Nanobody designs against an Acinetobacter surface-adhesin E family protein

The target is a surface-adhesin E family protein from Acinetobacter, possibly one domain of it: MKNIILAGFLLGVIPASSHASDWMHVFDSDTDKYYIDLDSIKTVNGYNKDLIQVWYKMEVYNDIIKDGMGVGDKALVLYNIDCRKETMGVSQAIRYKGVNPLGNSLNVKVPDMRAVIPDTIGAETLDRACTIYKIQNE

The starting nanobody, numbered sequentially along its chain, is: EVQLVESGGGLVQPGGSLRLSCAASDYRVFFDRMGWYRQAPGKGREFVAAILFEVWTFYADSVKGRFTISRDNSKNTVYLQMNSLRAEDTAVYYCAAGDGFPRKPTYWGQGTQVTVSS

Predicted structure:
Amino acid sequence: MKNIILAGFLLGVIPASSHASDWMHVFDSDTDKYYIDLDSIKTVNGYNKDLIQVWYKMEVYNDIIKDGMGVGDKALVLYNIDCRKETMGVSQAIRYKGVNPLGNSLNVKVPDMRAVIPDTIGAETLDRACTIYKIQNE
Amino acid sequence: EVQLVESGGGLVQPGGSLRLSCAASDYRVFFDRMGWYRQAPGKGREFVAAILFEVWTFYADSVKGRFTISRDNSKNTVYLQMNSLRAEDTAVYYCAAGDGFPRKPTYWGQGTQVTVSS
Repeated sequence: MKNIILAGFLLGVIPASSHASDWMHVFDSDTDKYYIDLDSIKTVNGYNKDLIQVWYKMEVYNDIIKDGMGVGDKALVLYNIDCRKETMGVSQAIRYKGVNPLGNSLNVKVPDMRAVIPDTIGAETLDRACTIYKIQNE
Repeated sequence: EVQLVESGGGLVQPGGSLRLSCAASDYRVFFDRMGWYRQAPGKGREFVAAILFEVWTFYADSVKGRFTISRDNSKNTVYLQMNSLRAEDTAVYYCAAGDGFPRKPTYWGQGTQVTVSS
């Protein structure tokens, strides 16, 4: 198992052998739980080891904003992250209610890479992905 | 320091239109959510519209079909096109933004006055 620390932990908890993504809960905001797909973390192009791509899943657990996203709604977001420059962009975004996709999706081949702001959810998103990537590729 | 700067407010007759703009002071910072809230005199601040990941738009029921939110990511700027304005739309309109997937805004602008009066 390439990802023995993380994959071994999750396989020890989940009984079924599966080809499904290995989602790990990594942090919460005031409204959403954040999960990272451990199996999705890879370099974007193989030439820049600092530029990675990773799937996140966000699940609404607290609907305090009343903006149309309710408890149990979720989003899958494919981030491009530059771990050296500390920039982040969104390549894909897909929203679901249950198993059914809702609304439009985003698919951007070359997303704009922008600096994350310190002490924000974006900074946490980048830090968790870059830390896990480093562990997986020691 | 990130600042949100609103513009485009003013006085307009009922049935008229206005377009609000909000620009982040540093267009190179990451925001995955931008939106608009408003506060009428003597009332609490209420949600108007938001755009998430450039693709998912959300509107308060009171403005659906009349207001349109859009975003120009190259300038980190959000717009609110307000059509068919009514007296009850009179308020200070605040730009809001955040990063990550928080549905609660992290940053607020200083507001721009919209007055709908005959």

All structures and changes in binding described here are computed, and none has been measured.

The first trial puts asparagine in place of Arg28 in the binder's CDR1. Predicted binding is stronger, and this becomes the working design. Both residues make the same backbone-to-backbone hydrogen bond with target Ala115, so the contacts do not explain the gain.

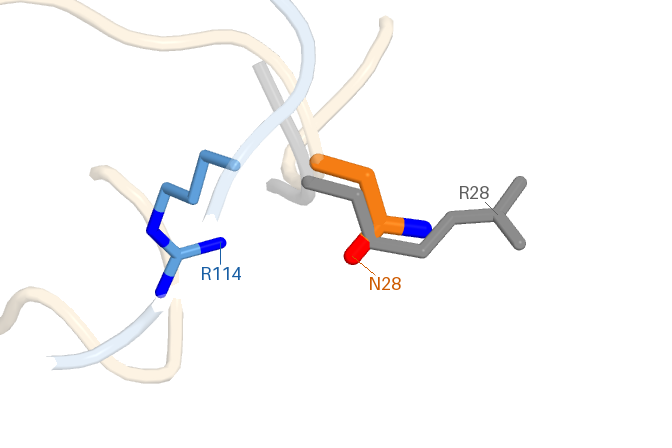
Asparagine in place of Arg28 near target Arg114, with the old side chain gray, the new one orange and target residues blue. Throughout, dashed lines are the polar contacts of just the one model drawn; some don't hold up in repeat predictions, and the text doesn't count them.

Three CDR3 mutations follow: serine in place of Asp99, glycine in place of Pro102 and threonine in place of Lys104. The result is expected to be a stronger binder, and all three are carried forward. Ser99 gives up aspartate's hydrogen bond to target Thr120 but packs against Ile117 and Thr120 and bonds to Gly122 through its backbone. Gly102 only grazes the target, and Thr104 loses lysine's salt bridge to target Asp30, which is apparently dispensable.

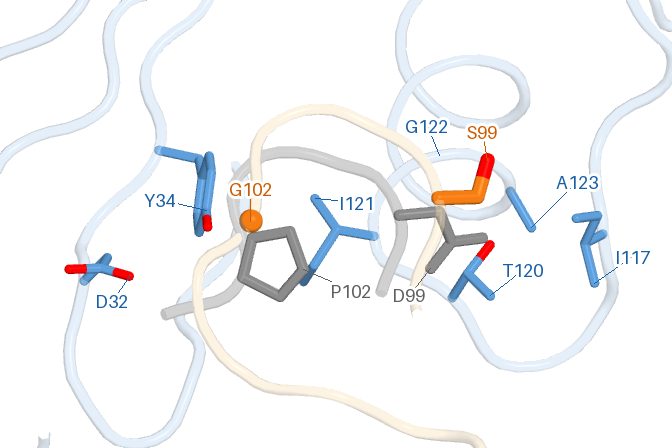
Serine in place of Asp99 and glycine in place of Pro102, with target Tyr34, Ile117, Thr120 and Gly122.

The next trial places glutamate at Leu52 and tyrosine at Phe58 in CDR2, with alanine at Pro105 and aspartate at Thr106 in CDR3. Predicted affinity is higher, and the four join the working design. Glu52 forms a salt bridge with target Arg95, where leucine had no lasting contact. Tyr58 still lies against target Asp67 and Met69 and adds a hydrogen bond to Arg95. The CDR3 pair makes no new contacts, so giving Arg95 polar partners is the likeliest explanation, though no mutation is isolated.

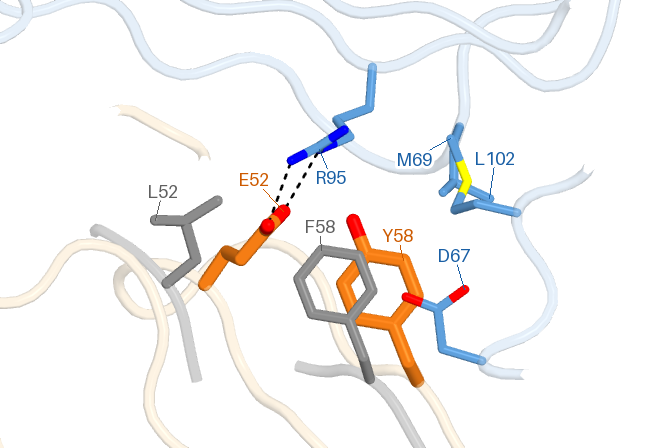
Tyrosine in place of Phe58 and glutamate in place of Leu52, with target Asp67, Met69 and Arg95.

With aspartate in place of Glu52 and glutamate in place of Asp106, predicted binding is about the same, and the working design stands. The shorter acid at 52 still pairs with target Arg95, suggesting that charge matters more than length. Glu106 stays against target Thr120 and reaches the backbone of Ile121, with no evident net benefit.

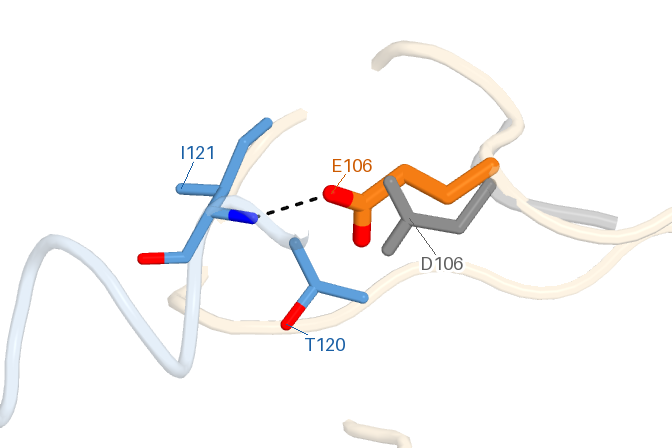
Glutamate in place of Asp106, with target Thr120 and Ile121.

Another trial combines threonine in place of the binder's Asp32, phenylalanine in place of Gly102, and asparagine in place of both Glu52 and Asp106. The set is computed to be strongly unfavorable and is dropped. Neutral Asn52 loses the salt bridge to target Arg95. Phe102 trades glycine's backbone bond to target Tyr34 for one to target Asp32 and packs against Val60, Met69 and Ala75. The lost charge pair or a loop displaced by the ring could be responsible.

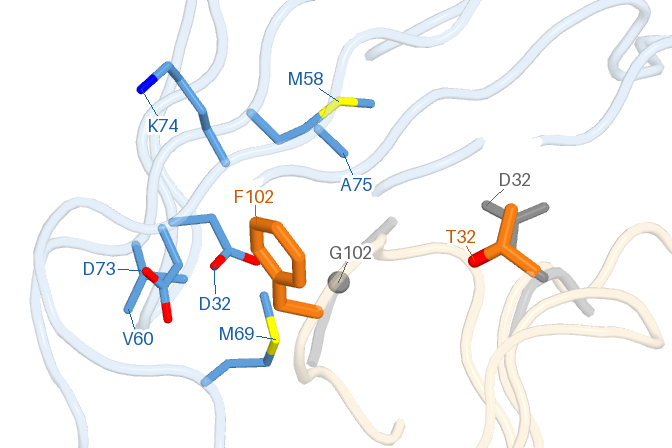
Phenylalanine in place of Gly102 and threonine in place of binder Asp32, with the old binder overlaid on the new pose near target Asp32, Val60, Met69 and Ala75.

Arginine in place of Tyr58 is then tried alone. Predicted affinity is much lower, so tyrosine stays. Arginine still rests on target Asp67 and Met69, but the hydrogen bond to Arg95 gives way to two positive charges close together. Repulsion and the loss of the ring probably both contribute.

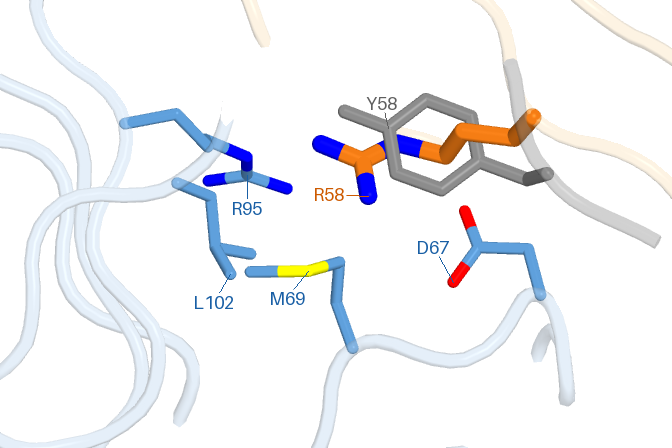
Arginine in place of Tyr58, with target Asp67, Met69 and Arg95.

The next variant has asparagine in place of Tyr27, glutamate in place of Val55, phenylalanine in place of Arg103 and asparagine in place of Asp106. It is expected to be a much weaker binder and is set aside. Arg103 forms salt bridges with target Asp32 and Asp67, bonds to the Met69 backbone and packs along Val60, Ile65 and Met69, whereas phenylalanine only brushes this area. That looks like the main cost, although the backbone bond from position 27 to target Arg114 and the Glu52 salt bridge also disappear.

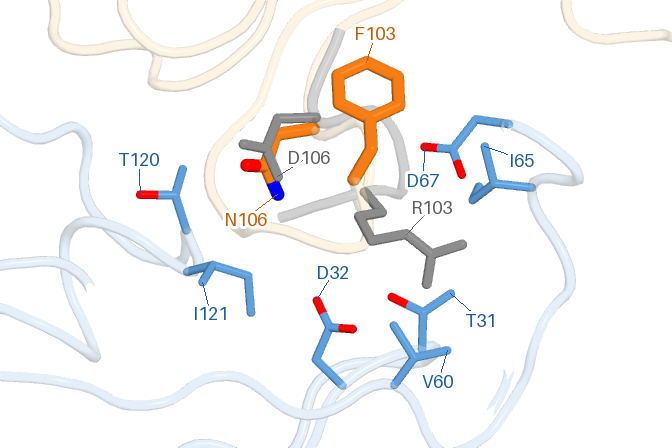
Phenylalanine in place of Arg103 and asparagine in place of Asp106, with target Asp32, Ile65, Asp67 and Thr120.

In CDR2, arginine goes in place of both Phe53 and Tyr58, and isoleucine in place of Tyr59. Predicted binding is weaker, and none is kept. Arg53 exchanges hydrophobic packing on target Val90 and Leu106 for backbone bonds to Met88 and Asp112, while Ile59 has no lasting contact. Arg58 again sits near target Arg95 but now pairs with Asp67, as the binder's Arg33 loses that partner. These new polar contacts may explain why the loss is smaller than with Arg58 alone.

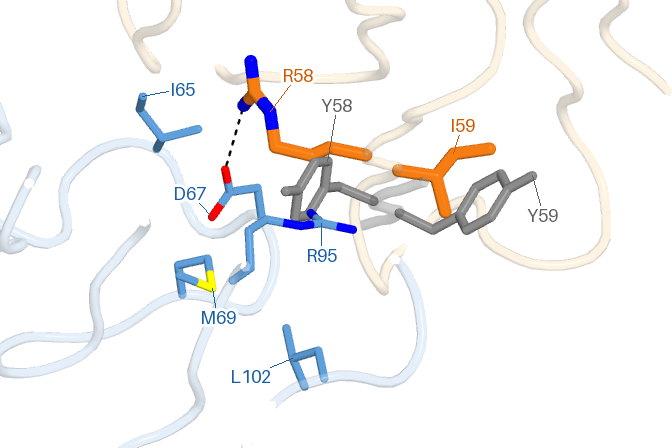
Arginine in place of Tyr58 and isoleucine in place of Tyr59, with target Asp67, Met69 and Arg95.

Threonine in place of Val55 leaves predicted affinity essentially unchanged, and valine is retained. Valine packs against target Asn104, while the similarly shaped threonine only skims Asn104 and Leu106. This contact seems to contribute little.

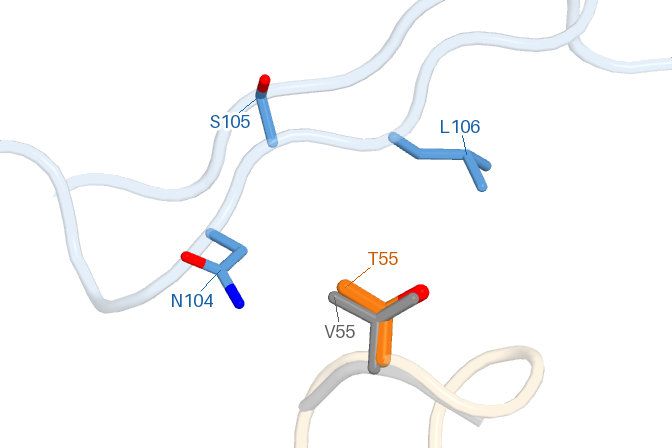
Threonine in place of Val55, with target Asn104, Ser105 and Leu106.

A further trial puts tyrosine in place of Phe31, threonine in place of the binder's Asp32, valine in place of Tyr58 and glycine in place of Tyr107. The combination is computed to be unfavorable, and the working design stays. Tyr31 gains contact with target Ile117 as position 107 loses it. Val58 hardly reaches target Asp67 and gives up both Met69 and the bond to Arg95, a plausible source of the decline.

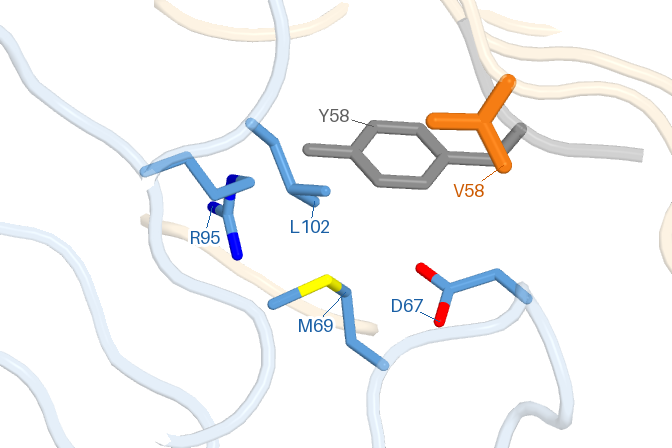
Valine in place of Tyr58, with target Asp67, Met69 and Arg95.

Serine in place of Gly98, in CDR3, makes no real difference to predicted binding and is not adopted. Neither residue has a lasting target contact. The binder's nearby Phe101 loses its packing on target Met58 and Ala93 at no apparent cost.

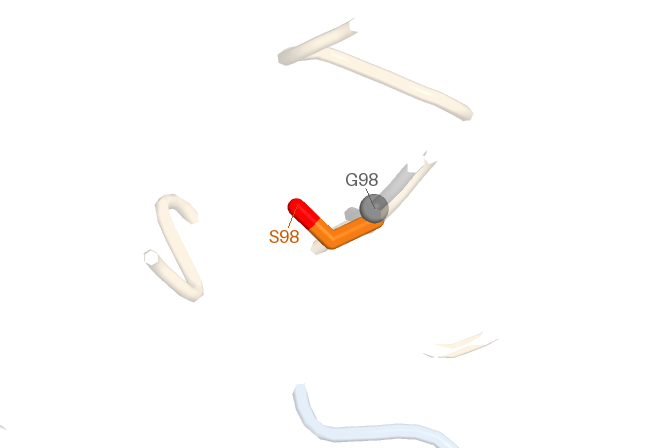
Serine in place of Gly98, with no target residue close enough to be drawn.

With alanine in place of Gly102, predicted affinity holds about level, and glycine remains. The backbone bond to target Tyr34 is exchanged for packing against Ile121, so the position appears to have room for a small side chain.

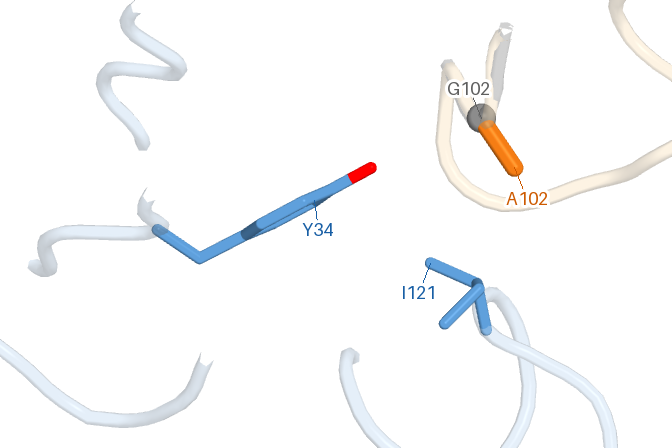
Alanine in place of Gly102, with target Tyr34 and Ile121.

Phenylalanine in place of Tyr58 comes next, together with glutamate in place of Ser99. Predicted binding is weaker, and both are discarded. Phe58 keeps the ring's packing but has no hydroxyl to offer target Arg95. Glu99 loses serine's bond to the target's Gly122 backbone, and the binder's Gly100 and Gly102 lose theirs to Tyr34. Either mutation could account for the result.

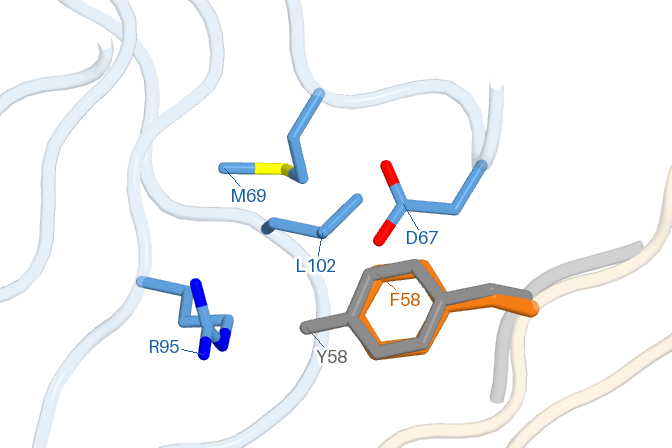
Phenylalanine in place of Tyr58, with target Asp67, Met69 and Arg95.

Tryptophan in place of Arg33, leucine in place of Phe53 and asparagine in place of Gly102 are tried together. Predicted affinity is about the same, and the working design is unchanged. Leu53 preserves the packing on target Val90 and Leu106, and Asn102 leans on Ile121. Removing Arg33 costs a salt bridge to target Asp67 but also takes a positive charge away from Arg95, and these effects may cancel.

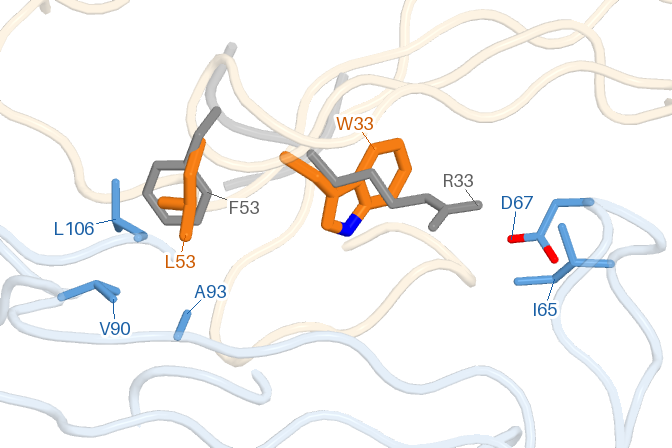
Leucine in place of Phe53 and tryptophan in place of Arg33, with target Asp67, Val90 and Leu106.

Histidine in place of Tyr58, paired with leucine in place of Phe101, is computed to be strongly unfavorable and is not carried forward. His58 stays against target Asp67 and Met69 but lacks the bond to Arg95. Leu101 keeps the backbone bond to target Tyr34 and packs on Met58 and Val77, while losing Ala93 and Arg95. Both positions thus let go of Arg95, though their shares of the loss cannot be separated here.

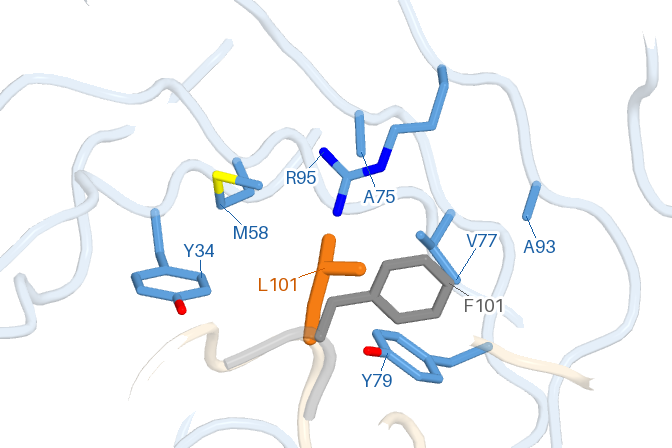
Leucine in place of Phe101, with target Tyr34, Met58, Val77, Ala93 and Arg95.

The following trial has methionine in place of Val29, asparagine in place of Trp56 and phenylalanine in place of Arg103. Predicted binding is far weaker, and all three are dropped. Met29 rests on target Ile117 as valine does. Trp56 spreads over target Ala93, Ile94, Arg95 and Leu106 and bonds to the backbone of Leu102 and Asn104, nearly all of which asparagine forfeits. Phe103 touches target Ile65 and Asp67 but forms no salt bridges. Two extensive sets of contacts go at once, which probably explains the size of the drop.

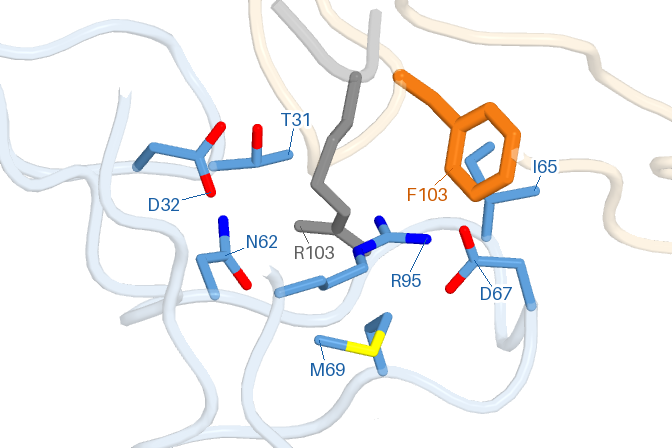
Phenylalanine in place of Arg103, with target Asp32, Ile65, Asp67 and Met69.

Isoleucine in place of Phe31 is combined with leucine in place of Phe101. Predicted affinity is higher, and this becomes the working design. Neither residue at 31 has a lasting target contact, and Leu101 only lightly touches target Tyr34, Ala75, Val77 and Tyr79. The gains lie elsewhere: the binder's Asp32 bonds to target Tyr79, Phe30 reaches Gly89 and Phe53 reaches Val77. Smaller side chains may let these neighbors settle closer. The result also suggests that histidine at 58 was the larger problem when Leu101 was tried before.

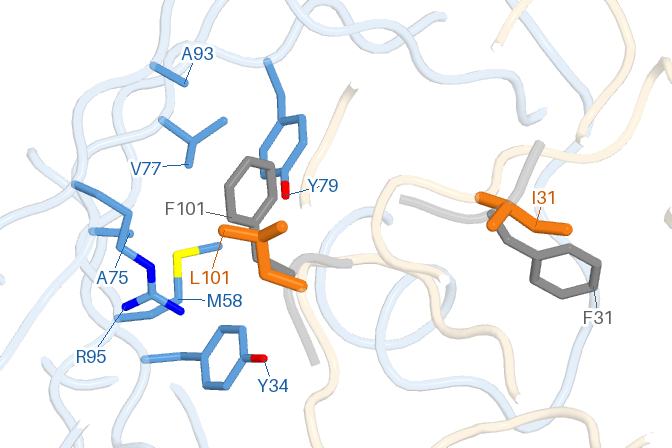
Leucine in place of Phe101 and isoleucine in place of Phe31, with target Tyr34, Ala75, Val77 and Tyr79.

Another set puts lysine in place of Asn28, methionine in place of Val29, isoleucine in place of Phe53 and valine in place of Gly100. It is expected to be a much weaker binder and is not kept. Positions 28 and 29 retain their contacts. Ile53 holds only target Leu106, losing Val77, Val90 and Ala93. Val100 packs on target Ile121 and Gly122 but loses glycine's backbone bond to Tyr34, and Ser99 loses its backbone-to-backbone bond with Gly122. Thinner packing at 53 and crowding at 100 are both plausible causes.

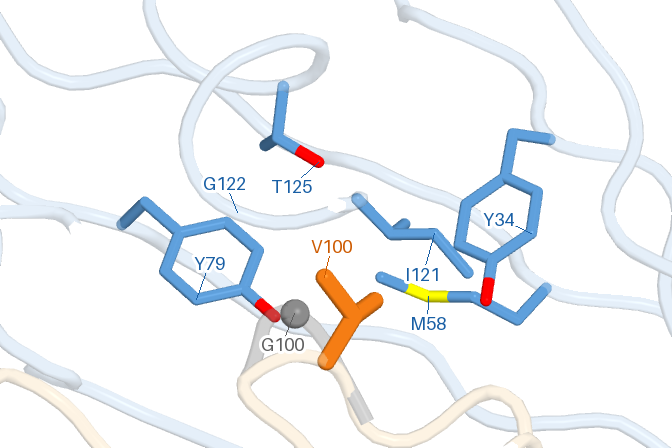
Valine in place of Gly100, with target Tyr34, Ile121 and Gly122.

The best design overall is the working design carrying Asn28, Ile31, Glu52, Tyr58, Ser99, Leu101, Gly102, Thr104, Ala105 and Asp106. Its interface is modelled with confidence, and its predicted binding is much stronger than that of the starting nanobody. Its sequence is: EVQLVESGGGLVQPGGSLRLSCAASDYNVFIDRMGWYRQAPGKGREFVAAIEFEVWTYYADSVKGRFTISRDNSKNTVYLQMNSLRAEDTAVYYCAAGSGLGRTADYWGQGTQVTVSS

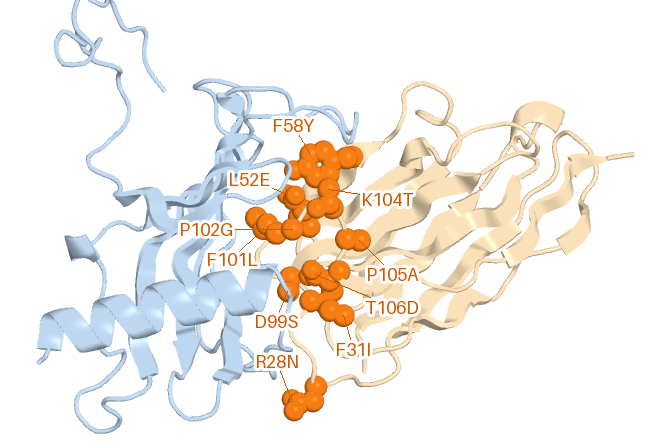
The whole final complex, with the target pale blue, the binder pale orange and side chains that differ from the start as orange spheres.

The predictions favor a binder that surrounds target Arg95 with suitable partners: an acid of either length at 52, tyrosine at 58 and tryptophan at 56. They also favor arginine at 103, spanning target Asp32 and Asp67, and a hydrophobic residue at 53 facing Val90 and Leu106, where phenylalanine or leucine serves. In CDR1, the binder's Val29 and Phe30 supply packing on target Ile117 and around Met88, while the backbone bonds to Arg114 and Ala115. In CDR3, Ser99 and Gly100 bond to target Gly122 and Tyr34, and small residues suit 102. Positions 55 and 98 tolerate the modest changes tried, and 101 need not be aromatic.

The clearest thing to avoid is arginine at 58, whose predicted cost is seen in isolation. With less certainty, since they were tried only in combinations, the predictions also argue against other replacements for Tyr58, a neutral residue at 52, removing Trp56 or Arg103, isoleucine or arginine at 53, and added bulk at 99 or 100 or a large ring at 102.